The target is bacterial small ribosomal subunit protein bS6: MREYETVYIASPELSQTQVAALNQRIHDIIEKQGGRLFYARDMGMRTLAYPIQKSKKGIYTCLDYAAQGDVVSQIERVLRLDETILRFLTVLKQDEIDVEARAAEIIARGEGESAPQTSTDFQFEPESSIPEEDE

The starting binder is a nanobody: QVQLVESGGALVQPGGSLRLSCAASGFFQNIYIMRWYRQAPGKEREWVAGMDLNYSLTSYEDSVKGRFTISRDDARNTVYLQMNSLKPEDTAVYYCNVNPNSTYWGQGTQVTVSS

In silico complex, binder last:
Amino acid sequence: MREYETVYIASPELSQTQVAALNQRIHDIIEKQGGRLFYARDMGMRTLAYPIQKSKKGIYTCLDYAAQGDVVSQIERVLRLDETILRFLTVLKQDEIDVEARAAEIIARGEGESAPQTSTDFQFEPESSIPEEDE
Amino acid sequence: QVQLVESGGALVQPGGSLRLSCAASGFFQNIYIMRWYRQAPGKEREWVAGMDLNYSLTSYEDSVKGRFTISRDDARNTVYLQMNSLKPEDTAVYYCNVNPNSTYWGQGTQVTVSS
Repeated sequence: MREYETVYIASPELSQTQVAALNQRIHDIIEKQGGRLFYARDMGMRTLAYPIQKSKKGIYTCLDYAAQGDVVSQIERVLRLDETILRFLTVLKQDEIDVEARAAEIIARGEGESAPQTSTDFQFEPESSIPEEDE
Repeated sequence: QVQLVESGGALVQPGGSLRLSCAASGFFQNIYIMRWYRQAPGKEREWVAGMDLNYSLTSYEDSVKGRFTISRDDARNTVYLQMNSLKPEDTAVYYCNVNPNSTYWGQGTQVTVSS
């Protein structure tokens, strides 16, 4: 089973309740197909390198999860079809993990664990702003 | 916008027991991992224990294994740290934190183990 990180940027006008509802929907997708959501990290409101859909700010959320099959495609379809989502990016963190061992490692982490590097990756050069390809 | 309420810190004698609480108020959705940290005077903050709230997986720092137990009350959205066989070296301010690198910290509660 593979470990992924999905960062999404939501409209700055979304409430915490709306973000939580989206995260719960994504959690349900992962669980239904035998995956495991390790955590959702609220990275807060951030200023974008350039406006997206006329927004200069966005609310960043980082999801770290184990999945297989087409789970990533299903998550990205939910994010792509949600008009309140400005942008998202998924990266493969590890190709083959022991889910239980990885979960134990994650809960043992203290300060200084994984930085929000994928949120920094969303601050692209001006030459391209096209969303990630849908599968 | 989650508010963490820590409680249970006290002065206790060596060998005593104490239970700390970490409760989220106002907003509790999307909390997947809860951790306890402690910071003794003149030392860096260190991780003590953690729990994966969805799967009830727990982990402990070696010096507290067998003495400390993390548990939760699902109805109250509260996680507890039961501390038994307390030693003077457990004296610290105890903090809770939710989700990795969350900006939402507990305010800390003082535990003092002294005769």

The site spans the target's strand residues R36 to D42, a helical stretch from Q16 to E31, and another helix carrying A103, A104, I106 and I107. Binder Y32 and I33 rest on the strand, F27 lies against target A20, and binder L57 covers target I107. Binder R35 and D52 form salt bridges with target E113 and R36, respectively.

Numbering runs sequentially along each chain and follows no antibody scheme. All structures here are computed, so every effect on binding is a prediction rather than a measurement.

What happens with I to F at position 33 and P to L at position 100 of the binder?

Prediction: The modelled interface deteriorates sharply. Binder I33 in CDR1 rests on target Y39, while P100 in CDR3 grazes target R41. The mutant has no reliable pose, so crowding by phenylalanine or loss of proline's rigidity are only possible causes.

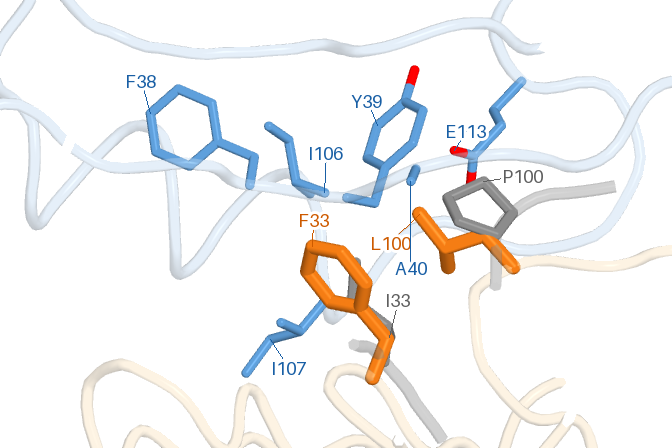
I to F at position 33 and P to L at position 100, overlaid on the earlier pose, with old side chains gray, new ones orange and target residues, including Y39 and I107, blue. Only one of the repeated predictions is pictured each time, with dashes for its possible hydrogen bonds; only those that persist from model to model count as bonds in the text.

What about Y to R at position 32, N to V at position 54 and L to K at position 57?

Prediction: This is predicted to weaken binding greatly. Binder Y32 covers target L37, Y39 and A40, binder L57 covers A103, A104 and I107, and binder N54 brushes H27. Charged side chains may suit the two largely nonpolar patches poorly, though the mutant cannot be placed confidently.

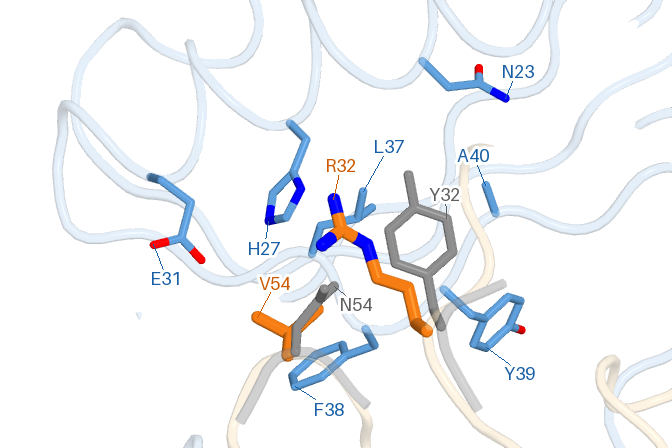
Y to R at position 32 and N to V at position 54, overlaid on the earlier pose near target H27, L37 and Y39.

How do F to K at position 27 and L to F at position 57 fare?

Prediction: Predicted binding is much reduced. Both original side chains lie against target helices, F27 at Q16, T17 and A20. Lysine removes an aromatic face and phenylalanine adds bulk, but no dependable pose shows which matters.

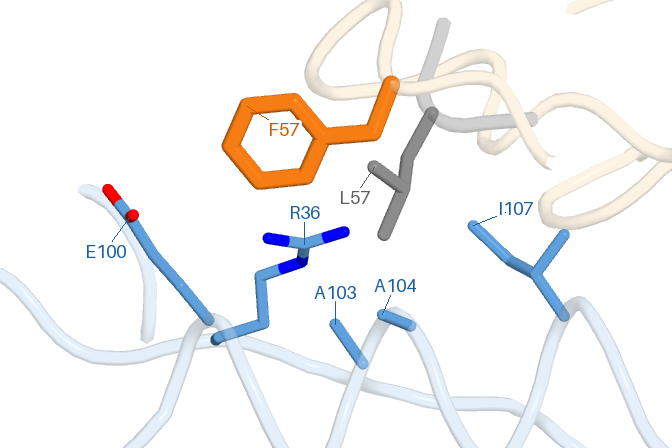
L to F at position 57, with target A103, A104 and I107.

What follows from Y to P at position 32 and Y to W at position 104?

Prediction: The modelled interface deteriorates severely, leaving no convincing pose. Binder Y104 has no lasting target contact, so suspicion falls on proline, which removes the ring lying on the target strand and constrains the CDR1 backbone.

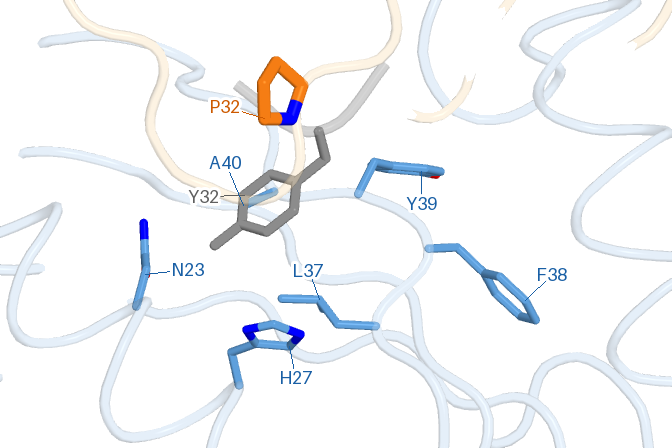
Y to P at position 32, with target L37, Y39 and A40.

What do R to G at position 35 and N to R at position 101 do?

Prediction: They are predicted to weaken binding. Glycine gives up the salt bridge to target E113 and hydrogen bonds to the backbone of I106 and I107. The new arginine presses against target R41, which asparagine only grazes, bringing like charges together. Binder I33 also loses target Y39.

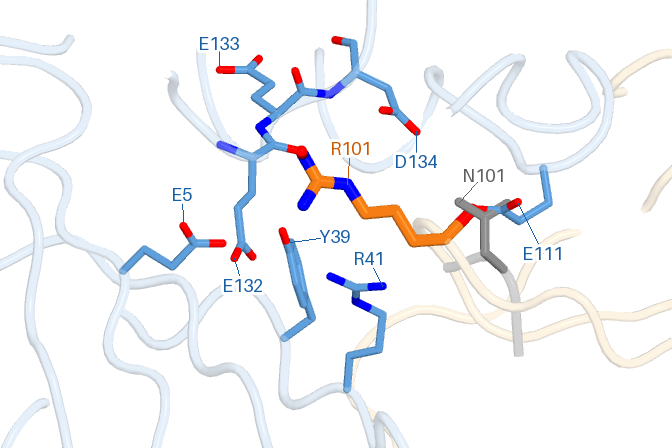
N to R at position 101, with target Y39 and R41.

What about I to V at position 33 with Y to L at position 55?

Prediction: Predicted binding is greatly reduced, and the mutant's placement is uncertain. Valine shortens the side chain meeting target Y39, and leucine cannot reproduce the hydrogen bond from binder Y55 to target E31. Either could contribute.

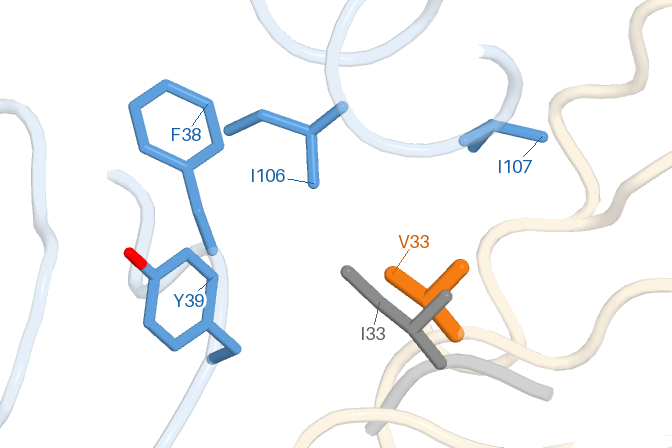
I to V at position 33, with target F38, Y39 and I107.

How does the binder respond to Y to V at position 32, D to E at position 52 and N to D at position 101?

Prediction: The modelled interface deteriorates markedly. Valine offers the target strand less surface, and glutamate lengthens the side chain paired with target R36. Aspartate might be expected to suit nearby target R41, but without a trustworthy pose the contacts cannot explain the result.

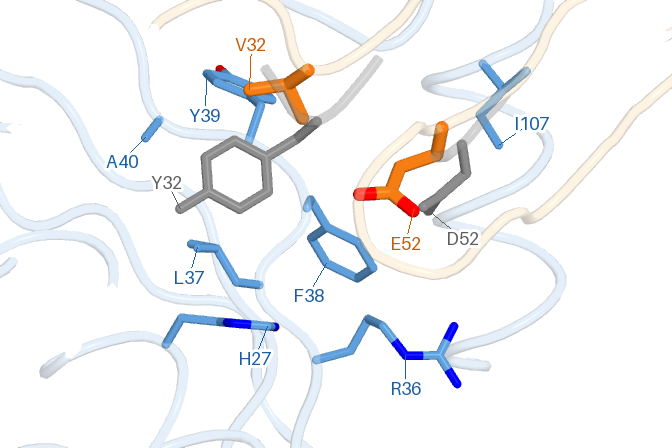
Y to V at position 32 and D to E at position 52, with target R36, L37 and Y39.

What comes of I to T at position 33 and Y to A at position 104?

Prediction: The pair is predicted to weaken binding substantially, and no clear pose emerges. Threonine puts a smaller, polar group where isoleucine meets target Y39. Binder Y104 lacks a steady contact, though it could support its own loop.

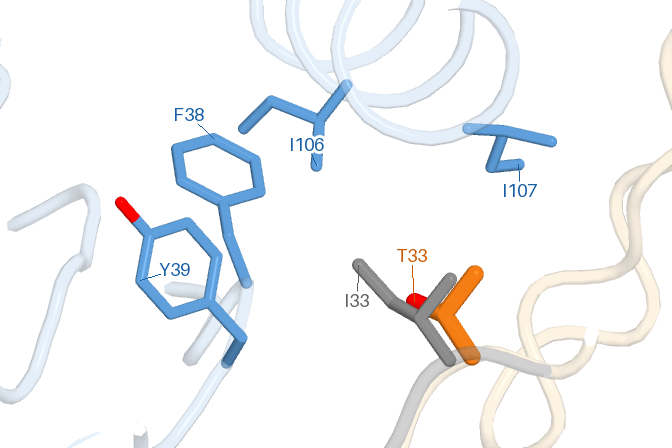
I to T at position 33, with target Y39 and I107.

What happens with Y to S at position 55 and S to R at position 102?

Prediction: Predicted binding is improved, and this mutant replaces the start as the best design so far. In CDR2, serine trades tyrosine's packing and its hydrogen bond to target E31 for a hydrogen bond to target R36. In CDR3, arginine just reaches target E113 and S114 from a position previously without steady contact. Neither change can be credited alone.

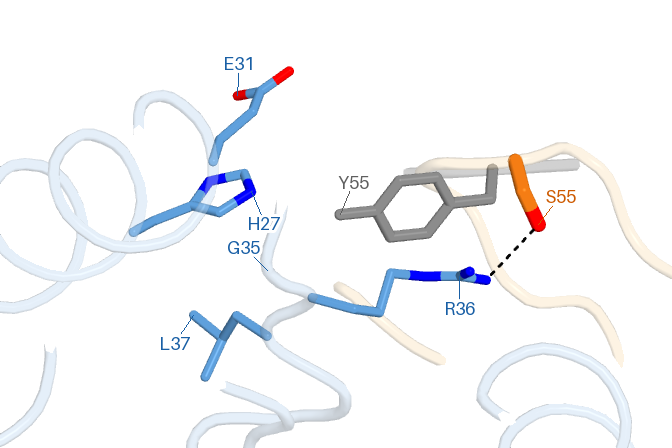
Y to S at position 55, with target E31 and R36.

What about G to P at position 50 and N to A at position 99?

Prediction: The modelled interface deteriorates sharply, with no reliable pose. Binder N99 hydrogen-bonds to the backbone of target A40, which alanine's side chain cannot do. Binder G50 lies just beside target I107, and proline may distort the binder there.

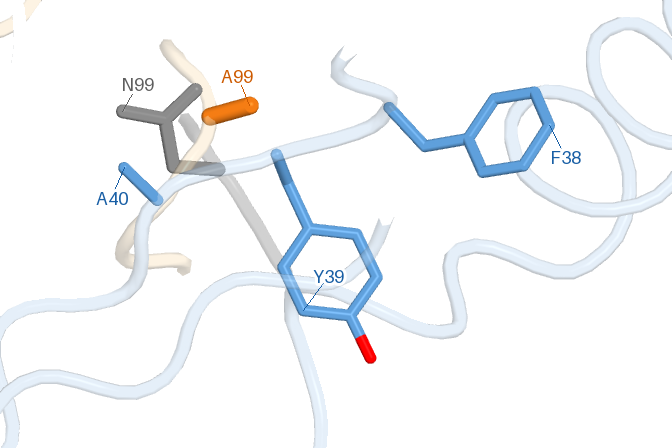
N to A at position 99, with target Y39 and A40.

How do G to F at position 50 and D to W at position 52 fare?

Prediction: Predicted binding is greatly reduced. The charge that pairs with target R36 is gone, and two large rings may overfill the space near target I107, although the mutant's position is too uncertain to confirm this.

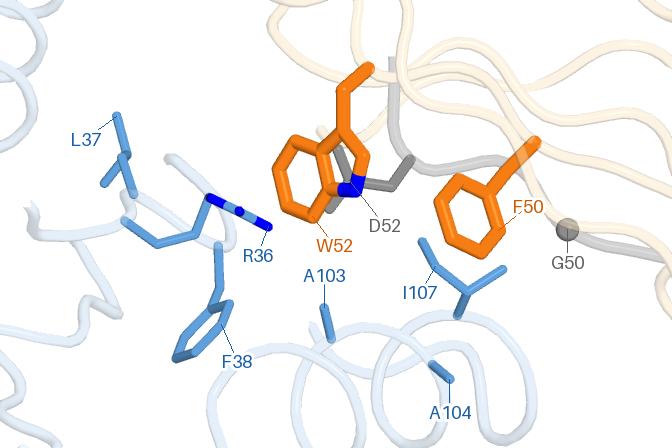
G to F at position 50 and D to W at position 52, with target R36, F38 and I107.

What follows from G to F at position 50, N to V at position 99 and P to F at position 100?

Prediction: These changes are predicted to weaken binding severely, and no credible pose remains. Valine cannot make asparagine's side-chain hydrogen bond to target A40, and binder P100 had fitted against target Y39. Bulk at position 50 is again a possible cause.

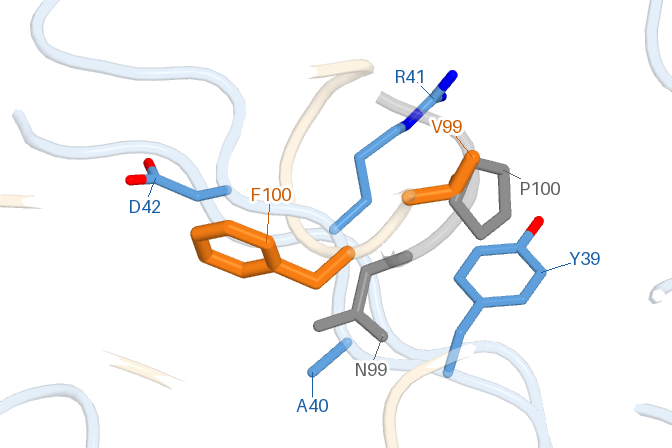
N to V at position 99 and P to F at position 100, overlaid on the earlier pose near target Y39 and A40.

What do D to M at position 52 and N to R at position 54 do?

Prediction: The modelled interface improves, and both changes join the best design so far. Methionine exchanges the salt bridge to target R36 for packing against F38, A103, I106 and I107, a hydrophobic patch that plausibly suits its flexible chain. Arginine hydrogen-bonds to target Q24, whereas asparagine only brushes H27 and L37. Binder R35 regains its salt bridge to target E113, while binder Y32, I33 and L57 lose some packing.

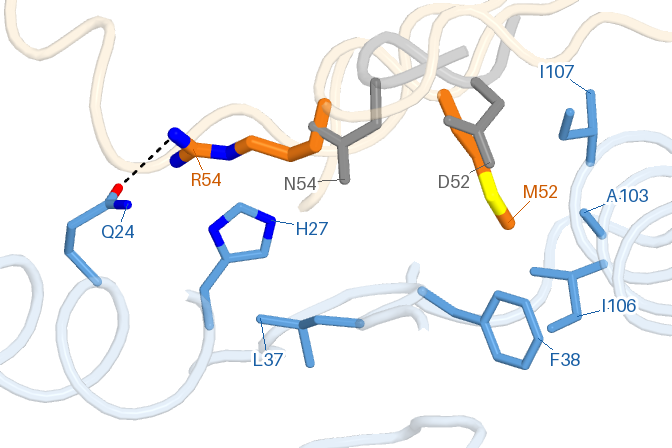
D to M at position 52 and N to R at position 54, with target Q24, F38 and I107.

What about M to L at position 52 and S to W at position 55?

Prediction: Predicted binding is reduced. Leucine keeps most of the hydrophobic patch but misses target I106, while tryptophan adds packing on target R36, F38, V99 and A103. Methionine's reach may matter more than the added surface, or the large ring may fit awkwardly.

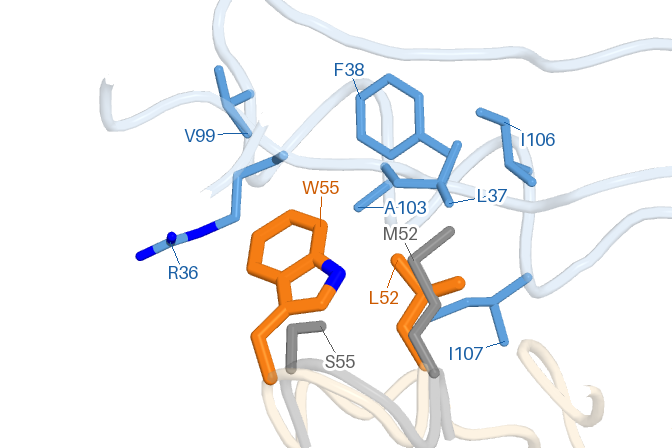
M to L at position 52 and S to W at position 55, with target R36, F38 and I106.

What comes of Y to F at position 32, L to M at position 57 and S to M at position 59?

Prediction: The combination is predicted to weaken binding. Positions 32 and 59 keep their partners, and position 57 swaps target E100 for A104 and I107. The contacts explain little, although binder position 52 again loses target I106.

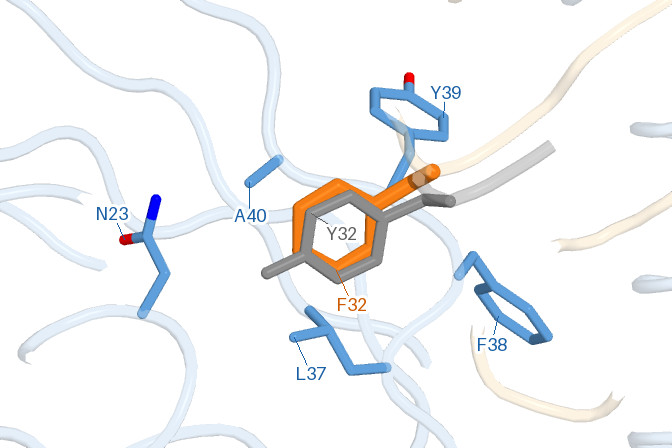
Y to F at position 32, with target L37, Y39 and A40.

How do Y to R at position 32 and R to T at position 54 fare?

Prediction: The modelled interface deteriorates greatly. Arginine hydrogen-bonds to the target backbone at A40, and threonine at L37 and F38, but the pose shifts. Tyrosine's packing on the strand, the bond to target Q24 and binder I33's contact with target Y39 all disappear, and the new bonds apparently do not compensate.

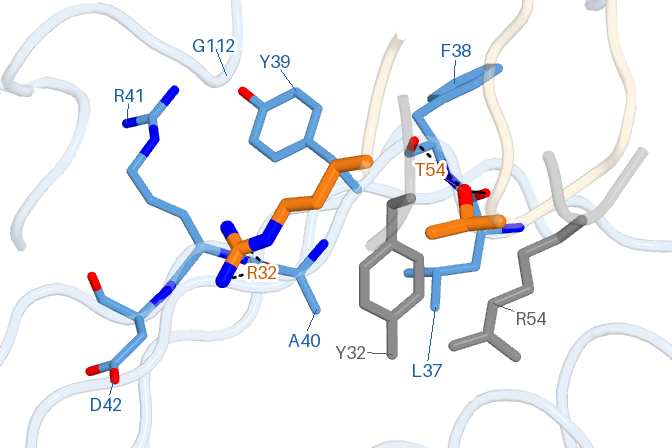
Y to R at position 32 and R to T at position 54, with target L37, F38, A40 and R41.

What happens with Y to L at position 32, L to V at position 57 and N to T at position 101?

Prediction: This is predicted to strengthen binding, and all three changes enter the best design so far. Leucine keeps nonpolar contact with target L37 and Y39, valine sits on A103 and A104, and threonine grazes D42 and S114. Binder R54 leaves target Q24 for a salt bridge with E31, and binder N99 gains contact with target Y39 and the A40 backbone, while binder F27 and I33 lose some packing. The benefit may therefore be partly indirect.

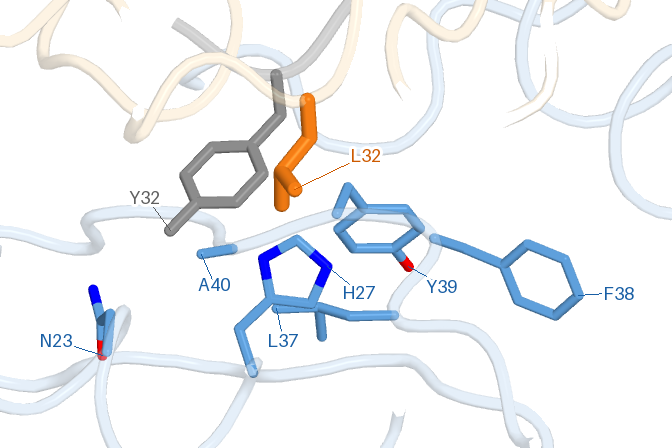
Y to L at position 32, with target L37 and Y39.

What about G to R at position 50, T to W at position 101 and R to K at position 102?

Prediction: Predicted binding is sharply reduced, and the mutant has no dependable pose. Large side chains replace two small ones that only skim the target, which may cause crowding. Lysine keeps the charge of binder R102 but might not reproduce its salt bridge with target D42.

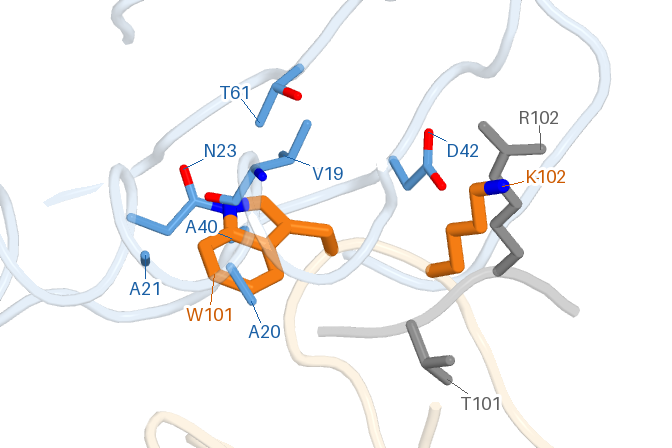
T to W at position 101 and R to K at position 102, overlaid on the earlier pose near target A20, A40 and D42.

The best design overall carries L32, M52, R54, S55, V57, T101 and R102. Its predicted binding is much improved over the start, with moderate confidence in the modelled interface.

Its sequence is: QVQLVESGGALVQPGGSLRLSCAASGFFQNILIMRWYRQAPGKEREWVAGMMLRSSVTSYEDSVKGRFTISRDDARNTVYLQMNSLKPEDTAVYYCNVNPTRTYWGQGTQVTVSS

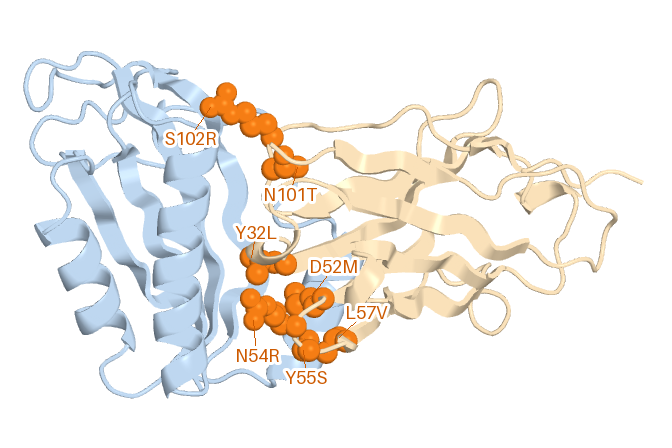
The whole final complex, with the target pale blue, the binder pale orange and side chains that differ from the start as orange spheres.

What does this target want from a binder?

The predictions favor moderately sized nonpolar side chains at the center: binder M52 against target F38, A103, I106 and I107, binder L32 on L37 and Y39, and binder V57 on the helix alanines. Framework W47 adds an aromatic face against target I107 and A108.

Around these, they favor complementary charges, with binder R54 facing target E31 and binder R102 facing D42, and a small serine at position 55 beside target R36. Binder R35 and N99 supply hydrogen bonds to the target backbone.

They disfavor mutants that replace binder G50, I33, R35 or N99, put positive charge at position 32 or 57 or beside target R41, or add large rings to CDR2. Because every mutant combines changes, these preferences for single positions remain inferences.